# Mutating a minibinder against an Rv3235 family protein

The target is an Rv3235 family protein from Bifidobacterium pullorum.

Target sequence: MNSDGGHEIARGVVSDDGIIHIELSKDPVSYHIVRCLADGITSEQSRSLAISSCWLVCMCTDVIRGRQTTARLQRRVTGECLQRLETLAQLMQDHVRSHRGPEDRLRFLPVVPHKLIGMFVSATTLELSAYLTIGRTQRWANLVLRRIGGRWMCTVADIG

Starting binder: MSDFDIAEAIALFLEYVRRVIAENGGRISDSLARRFRFMRRMGRVNDIERRRDRDRDRDRDRDR

Co-folded model of the target and the binder:
Amino acid sequence: MNSDGGHEIARGVVSDDGIIHIELSKDPVSYHIVRCLADGITSEQSRSLAISSCWLVCMCTDVIRGRQTTARLQRRVTGECLQRLETLAQLMQDHVRSHRGPEDRLRFLPVVPHKLIGMFVSATTLELSAYLTIGRTQRWANLVLRRIGGRWMCTVADIG
Amino acid sequence: MSDFDIAEAIALFLEYVRRVIAENGGRISDSLARRFRFMRRMGRVNDIERRRDRDRDRDRDRDR
């Protein structure tokens, strides 16, 4: 029995599974993140980035909805990503101003993340998909995090 | 038996994609196309991981 055969592709890839508690009385967020062993990423780094991504998804969604400014994102997202978020937030604000309706109440509902699914596509790039809800509305968000200058920065935030 | 079923999450995403495509007259934005490709890649890796996990669980059960 060759349990250490060098030809098995599955041995070069591992996954990190876990849960993140964002509030004591709420359901936790589950995550599944895949990495290549050769990239040198540790399970602790993977979990830390899952926690950061959970926060980023909620914050970016709230920025677009007009519930938050971009002030708290300055050190976490690139300038280009920040500018795109500001543009989307302005478009959303213009739409709401033009079309008053029952959706006004939905802006006060919290963003509730449920699942994070990610893959390190290199030692310096993590791609994630996040499943979240706002009331009864199901949403998927994608993030790309890149290590830039010793920090992990969000370069892409596709909400919705 | 506490496997969080990544395949269930991927299926939920694909169901969402189908609904969005239908609402847009069969068209896919570039952003949605990228997300779809990411989830397909994740599905392929998940199939490999599940096969490996079943083999490992079977060996562990036999050793008990």

All structures and effects on binding described here are computed predictions, not experimental measurements.

## Design 1: Phe4Tyr

Problem: What does Phe4Tyr do to the starting binder?

Solution: Predicted binding is sharply reduced, and the starting binder remains the parent. Its loop residue Phe4 rests against target Ser30 and Lys115. Tyrosine adds only a hydroxyl, yet no reliable complex emerges, for reasons the contacts do not reveal.

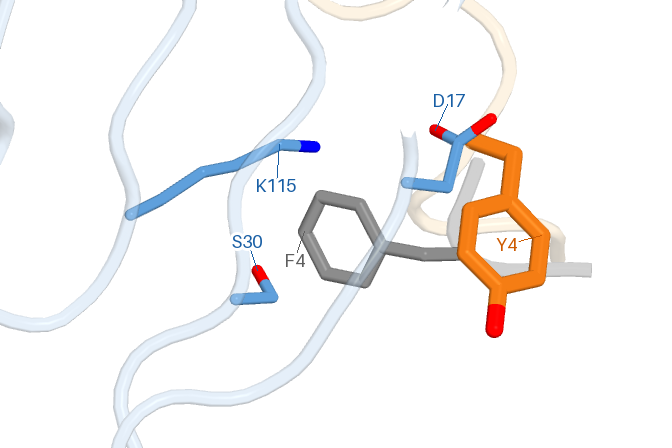
Phe4Tyr near target Asp17, Ser30 and Lys115, with the old side chain gray, the new one orange and target residues blue. Throughout, dashed lines are the polar contacts of just the one model drawn; the text goes by what most predictions agree on, which may be fewer bonds.

## Design 2: Leu12Ile, Arg41Ala, Val45Leu, Ile48Lys

Problem: How do Leu12Ile, Arg41Ala, Val45Leu and Ile48Lys fare together?

Solution: They come out far behind in the prediction and are dropped. In the parent, Leu12 in helix 1 touches target Tyr131. In helix 2, Arg41 meets target Met119, Val45 meets Val34 and Met119, and Ile48 meets Ala10. The mutant's placement is uncertain, and no single mutation can be blamed.

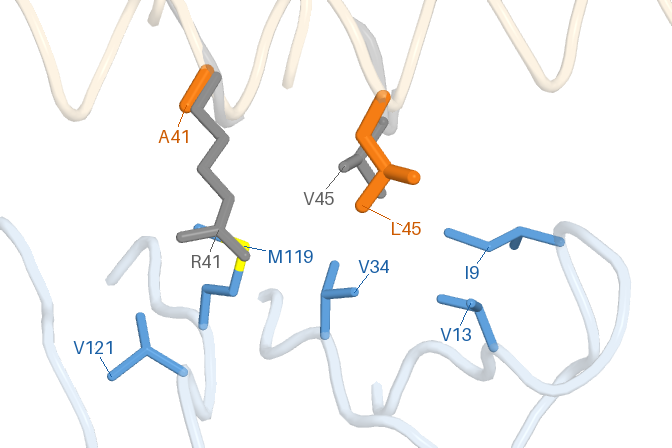
Val45Leu and Arg41Ala near target Val34, Met119 and Val121.

## Design 3: Ala9Arg

Problem: What follows from Ala9Arg?

Solution: Predicted affinity falls steeply, so the parent stays. Ala9, in helix 1, lies against target Ile117. A long, charged side chain probably fits poorly where a methyl group meets a hydrophobic surface.

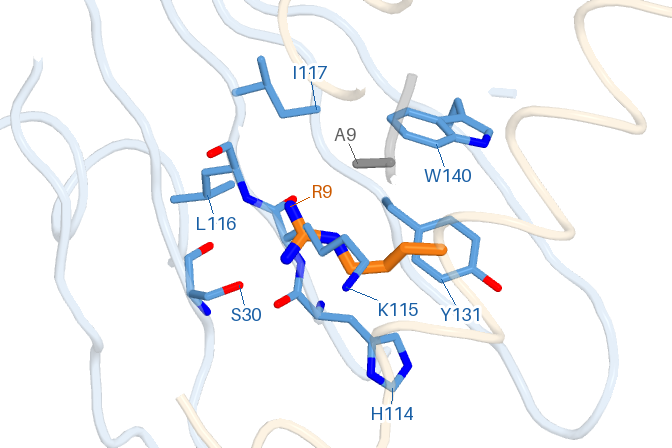
Ala9Arg laid onto the parent's pose near target Lys115 and Ile117.

## Design 4: Tyr16Trp

Problem: How does Tyr16Trp compare with the parent?

Solution: Predicted binding is improved, and this design becomes the parent. Tyr16, in helix 1, leans on target Trp140 and hydrogen-bonds to the backbone of target Gly160. Tryptophan gives up that bond but packs against both residues, so its broader ring may cover this patch better. Elsewhere, binder Arg19 and Arg35 gain hydrogen bonds to target Gln138 and Asn142, respectively, while binder Ile48 leaves target Ala10.

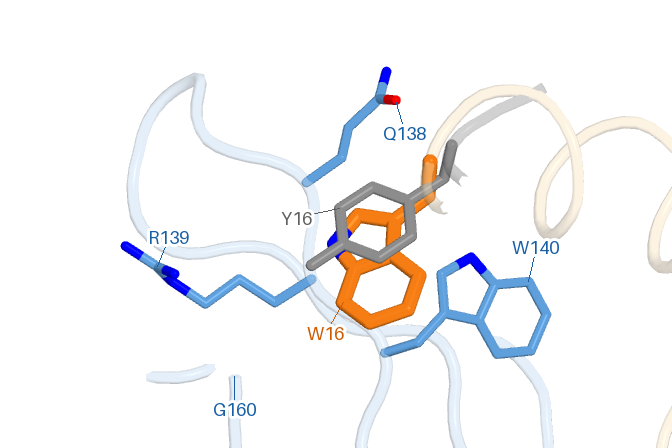
Tyr16Trp near target Gln138, Arg139, Trp140 and Gly160.

## Design 5: Phe13His

Problem: What is the effect of Phe13His?

Solution: It is expected to hurt badly and is not kept. Phe13, in helix 1, sits against target Trp140. Histidine is aromatic too, but smaller and more polar, and probably makes a poorer partner for the indole ring.

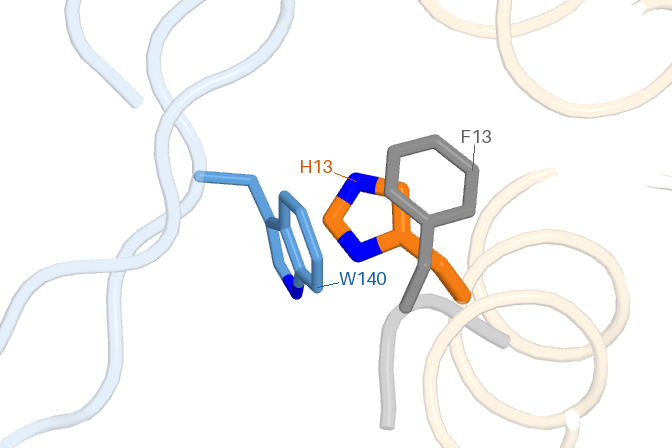
Phe13His beside target Trp140.

## Design 6: Phe38Tyr

Problem: What happens with Phe38Tyr?

Solution: The design is far inferior by the score and is set aside. Phe38, in helix 2, lies across target strand residues Gly118, Met119, Glu127, Leu128 and Ser129. So close a fit may leave neither room nor a hydrogen-bond partner for a hydroxyl.

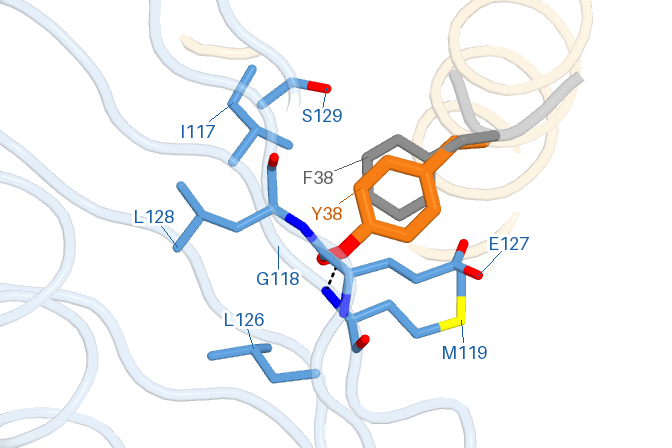
Phe38Tyr near target Gly118, Met119, Glu127, Leu128 and Ser129.

## Design 7: Asp3Glu, Phe4Val, Arg35Tyr, Met39Arg

Problem: What do Asp3Glu, Phe4Val, Arg35Tyr and Met39Arg do in combination?

Solution: Predicted affinity drops greatly, and none is retained. Binder Asp3 has no stable contact, but Phe4 in this parent spans target Ser30, Tyr31, His32, Lys115 and Ile117. In helix 2, Arg35 hydrogen-bonds to target Asn142 and the Trp140 backbone, while Met39 touches target Ile117 and Trp140. Shrinking Phe4, replacing Arg35 or putting charge on a hydrophobic patch could each contribute.

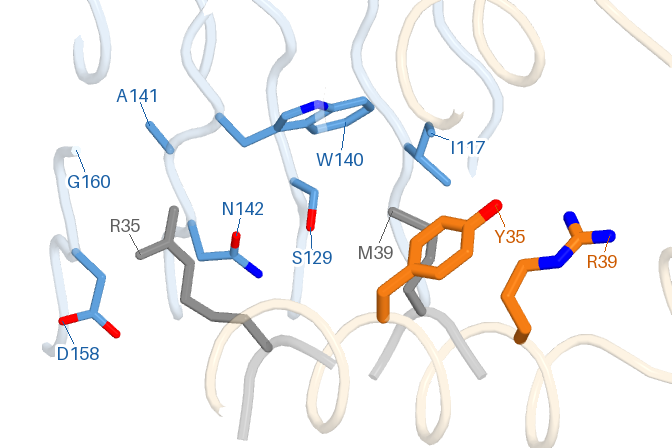
Arg35Tyr and Met39Arg laid onto the parent's pose near target Ile117, Trp140 and Asn142.

## Design 8: Ala9Arg

Problem: How does Ala9Arg fare now that the parent carries Trp16?

Solution: It again comes out far behind in the prediction and is discarded. Binder Ala9 still touches target Ile117, so the same mismatch of size and charge probably applies.

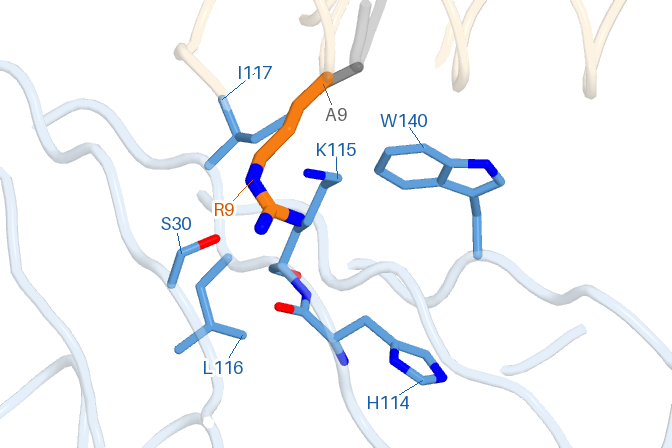
Ala9Arg laid onto the parent's pose near target Leu116, Ile117 and Trp140.

## Design 9: Trp16Asp, Ser31Phe, Arg34His, Val45Thr

Problem: What results from Trp16Asp, Ser31Phe, Arg34His and Val45Thr?

Solution: Predicted binding is greatly reduced, and the parent stands. The binder gives up the ring facing target Trp140 and the Ser31 hydroxyl that bonds to target Asp158. Threonine also adds polarity beside target Val34 and Met119. Binder Arg34 has no lasting contact in this parent, but the individual effects cannot be separated.

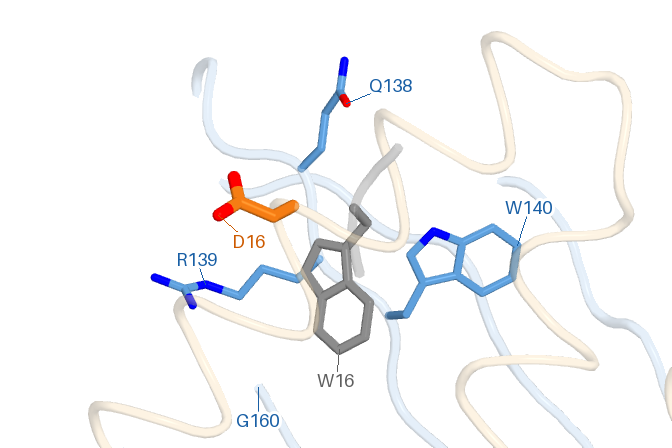
Trp16Asp laid onto the parent's pose near target Trp140 and Gly160.

## Design 10: Arg19Ala

Problem: What does Arg19Ala change?

Solution: Predicted binding is essentially unchanged, and the parent keeps Arg19. This helix 1 residue hydrogen-bonds to target Gln138, whereas alanine makes no consistent contact. The bond seems dispensable, perhaps because water can replace it.

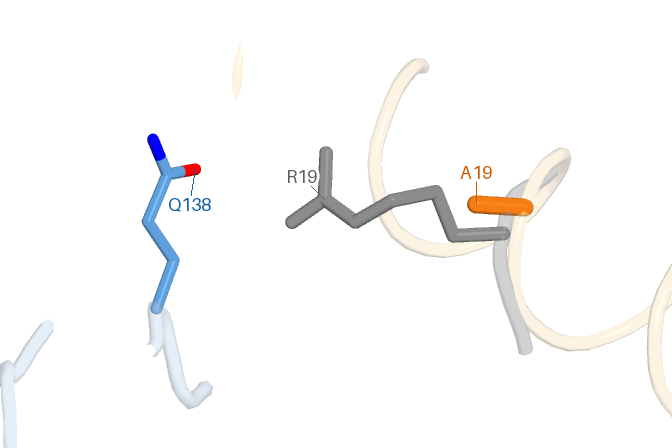
Arg19Ala beside target Gln138.

## Design 11: Phe4Leu

Problem: How does the binder respond to Phe4Leu?

Solution: It comes out about level in the prediction, so Phe4 stays. Leucine trades the ring's broad packing for contact with target Tyr131 and a backbone hydrogen bond to target Lys115. Binder Ile48 regains target Ala10, while binder Ala9 and Arg19 lose target Ile117 and Gln138. The gains and losses apparently balance.

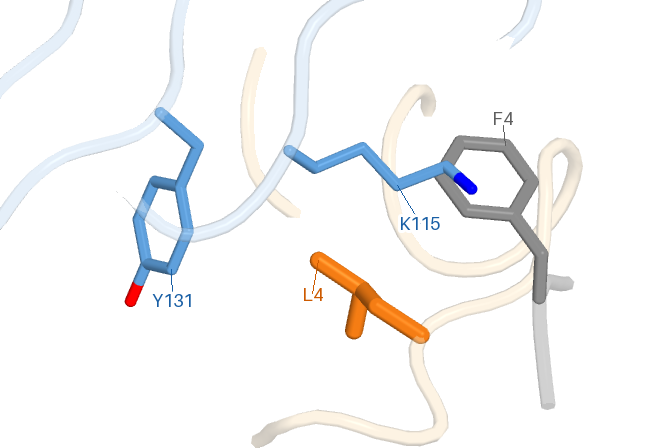
Phe4Leu near target Lys115 and Tyr131, with the parent laid onto the new pose.

## Design 12: Asp3Leu, Trp16Ile, Arg35Asn, Phe38Gln

Problem: Where do Asp3Leu, Trp16Ile, Arg35Asn and Phe38Gln leave the design?

Solution: It is far inferior by the score and goes no further. Binder Asp3 has little contact to lose, but the rings facing target Trp140 and the strands around Gly118 both disappear. Asparagine may also be too short for the hydrogen bonds of binder Arg35. Any of these could matter.

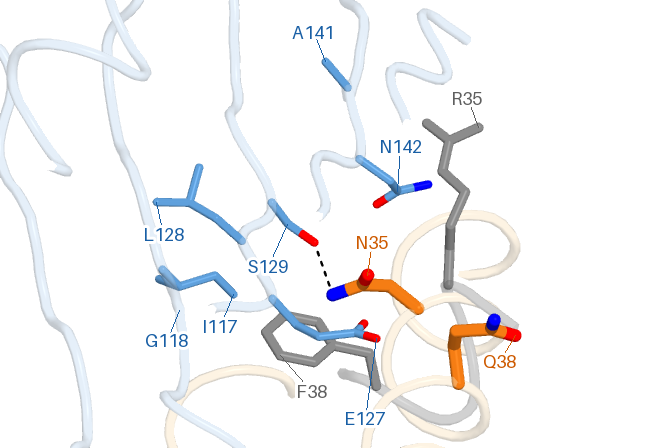
Arg35Asn and Phe38Gln near target Gly118, Ser129 and Asn142.

## Design 13: Phe4Tyr, Ala9Gly, Arg35Glu, Arg41Gln

Problem: What is predicted for Phe4Tyr, Ala9Gly, Arg35Glu and Arg41Gln together?

Solution: The set is expected to hurt severely and is dropped. Phe4Tyr alone is already costly in the starting binder. In addition, glycine removes the methyl on target Ile117, glutamate brings a like charge near target Asp158, and glutamine shortens the side chain on target Met119. Their shares are unknown.

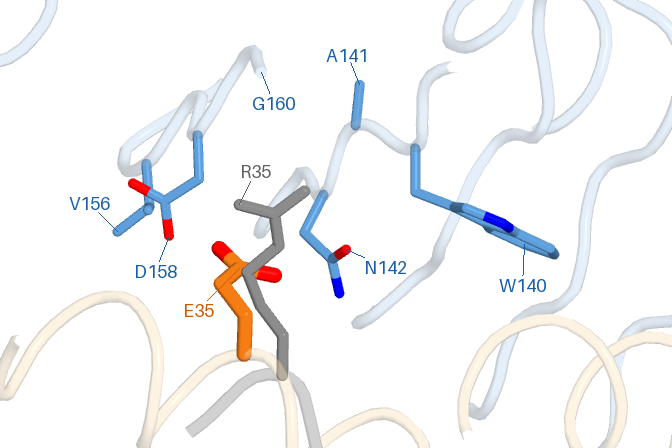
Arg35Glu laid onto the parent's pose near target Trp140, Asn142 and Asp158.

## Design 14: Arg34Ser, Phe38Tyr, Arg41His, Glu49Lys

Problem: How do Arg34Ser, Phe38Tyr, Arg41His and Glu49Lys perform?

Solution: Predicted affinity falls sharply, leaving the parent in place. Binder Arg34 has no stable partner, Glu49 only grazes the target around Val13 and His32, and Arg41 rests on target Met119. Phe38Tyr could suffice to explain the loss, given its effect alone.

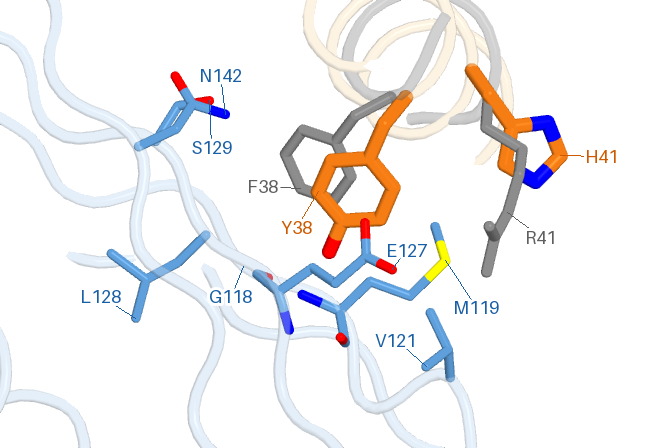
Phe38Tyr and Arg41His laid onto the parent's pose near target Met119, Glu127 and Ser129.

## Design 15: Phe13Ser

Problem: What comes of Phe13Ser?

Solution: Predicted binding is strongly reduced, and Phe13 is retained. Small, polar serine probably cannot replace the ring against target Trp140, in line with the histidine result.

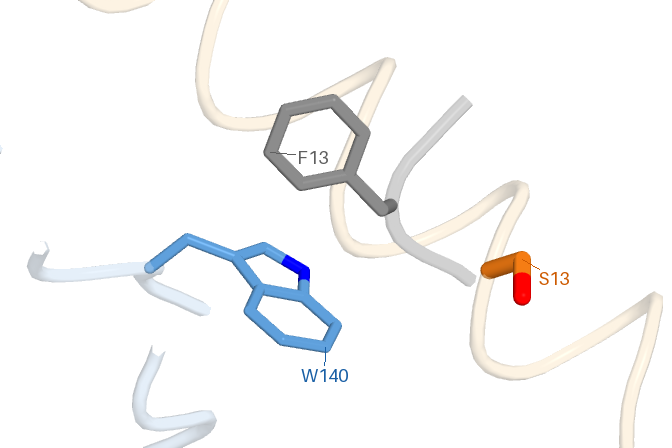
Phe13Ser laid onto the parent's pose beside target Trp140.

## Design 16: Phe4Ala, Phe13Tyr, Arg19Tyr, Arg34Asn

Problem: What is the joint effect of Phe4Ala, Phe13Tyr, Arg19Tyr and Arg34Asn?

Solution: The design lands far behind in the prediction and is not adopted. Alanine strips the loop of its ring, and Tyr13 adds a hydroxyl near target Trp140. These are likelier causes than replacing the seemingly dispensable Arg19 or the loosely engaged Arg34, though neither is tested alone.

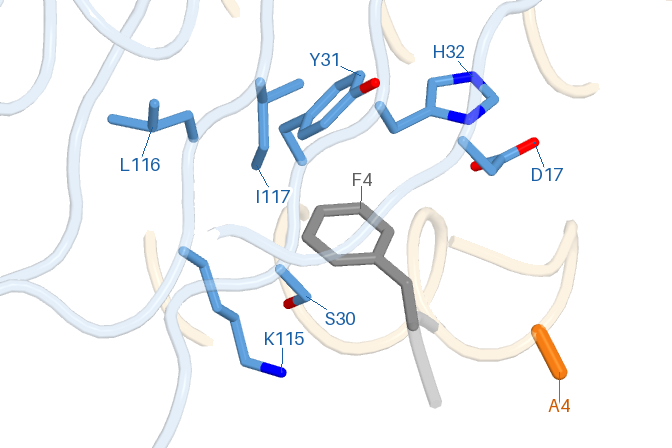
Phe4Ala laid onto the parent's pose near target Ser30, His32, Lys115 and Ile117.

## Design 17: Ile6Val, Glu8Gly, Leu12Gln, Met39Phe

Problem: How do Ile6Val, Glu8Gly, Leu12Gln and Met39Phe compare with the parent?

Solution: Predicted affinity rises, and all four pass into the new parent. In helix 1, Val6 keeps the contact with target His32, and position 8 still has no steady partner. Gln12 preserves leucine's packing against target Tyr131, reaches Trp140, and hydrogen-bonds to Lys115 and Tyr131. In helix 2, Phe39 keeps methionine's contacts with target Ile117 and Trp140 and adds Ser129.

Binder Trp16 shifts from target Gly160 to Gln138 and Arg139, bonding to the Gln138 backbone. Binder Ala9 loses target Ile117, and Arg35 loses its bond to target Asn142. The glutamine's bonds and the new ring plausibly help, but the credit belongs to the set.

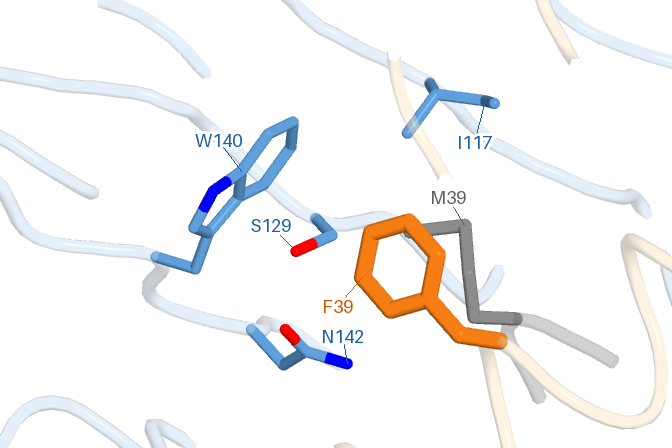
Met39Phe near target Ile117, Ser129, Trp140 and Asn142.

## Design 18: Phe13Pro

Problem: What does Phe13Pro do?

Solution: It is expected to hurt greatly, and the parent is kept. As with histidine and serine, losing the phenyl ring against target Trp140 is a likely cause. Proline may also distort helix 1.

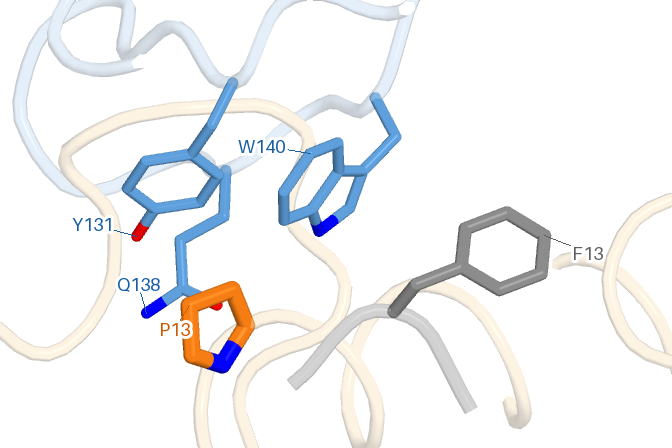
Phe13Pro laid onto the parent's pose near target Tyr131, Gln138 and Trp140.

## The final design

Design 17 is the best overall, carrying Ile6Val, Glu8Gly, Leu12Gln, Tyr16Trp and Met39Phe. Its predicted binding is far better than the starting binder's, and its interface is modelled with confidence.

Final binder: MSDFDVAGAIAQFLEWVRRVIAENGGRISDSLARRFRFFRRMGRVNDIERRRDRDRDRDRDRDR

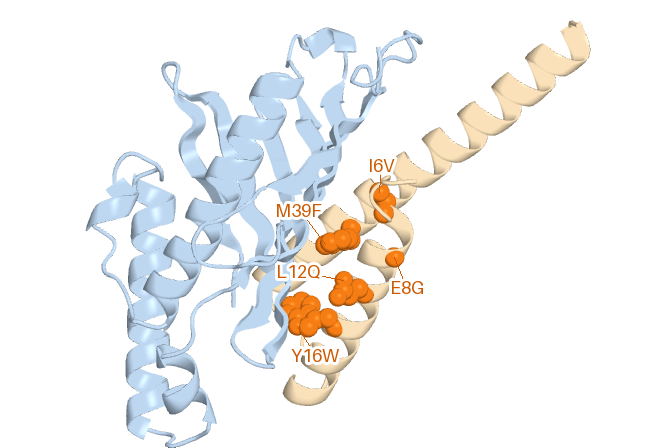
The final complex, with the target pale blue, the binder pale orange and side chains that differ from the start as orange spheres.

## What this target wants

The predictions favor hydrophobic rings against the target's strands. Binder Phe13 and Trp16 meet target Trp140, Phe38 covers the surface around target Gly118 and Ser129, and Phe39 bridges target Ile117 and Trp140. Binder Met42 and Val45 extend the packing over target Met119. Position 4 accepts phenylalanine or leucine.

Polar contacts accompany this core in the best model. Binder Gln12 bonds to target Lys115 and Tyr131, Ser31 and Arg34 engage target Asp158, Arg35 bonds to the target backbone at Trp140, Ile159 and Gly160, and Arg41 pairs with target Glu127. None of these binder residues is tested alone, while Arg19 appears optional.

The predictions disfavor tyrosine at binder positions 4 and 38, arginine in place of the small Ala9, and histidine, serine or proline in place of Phe13.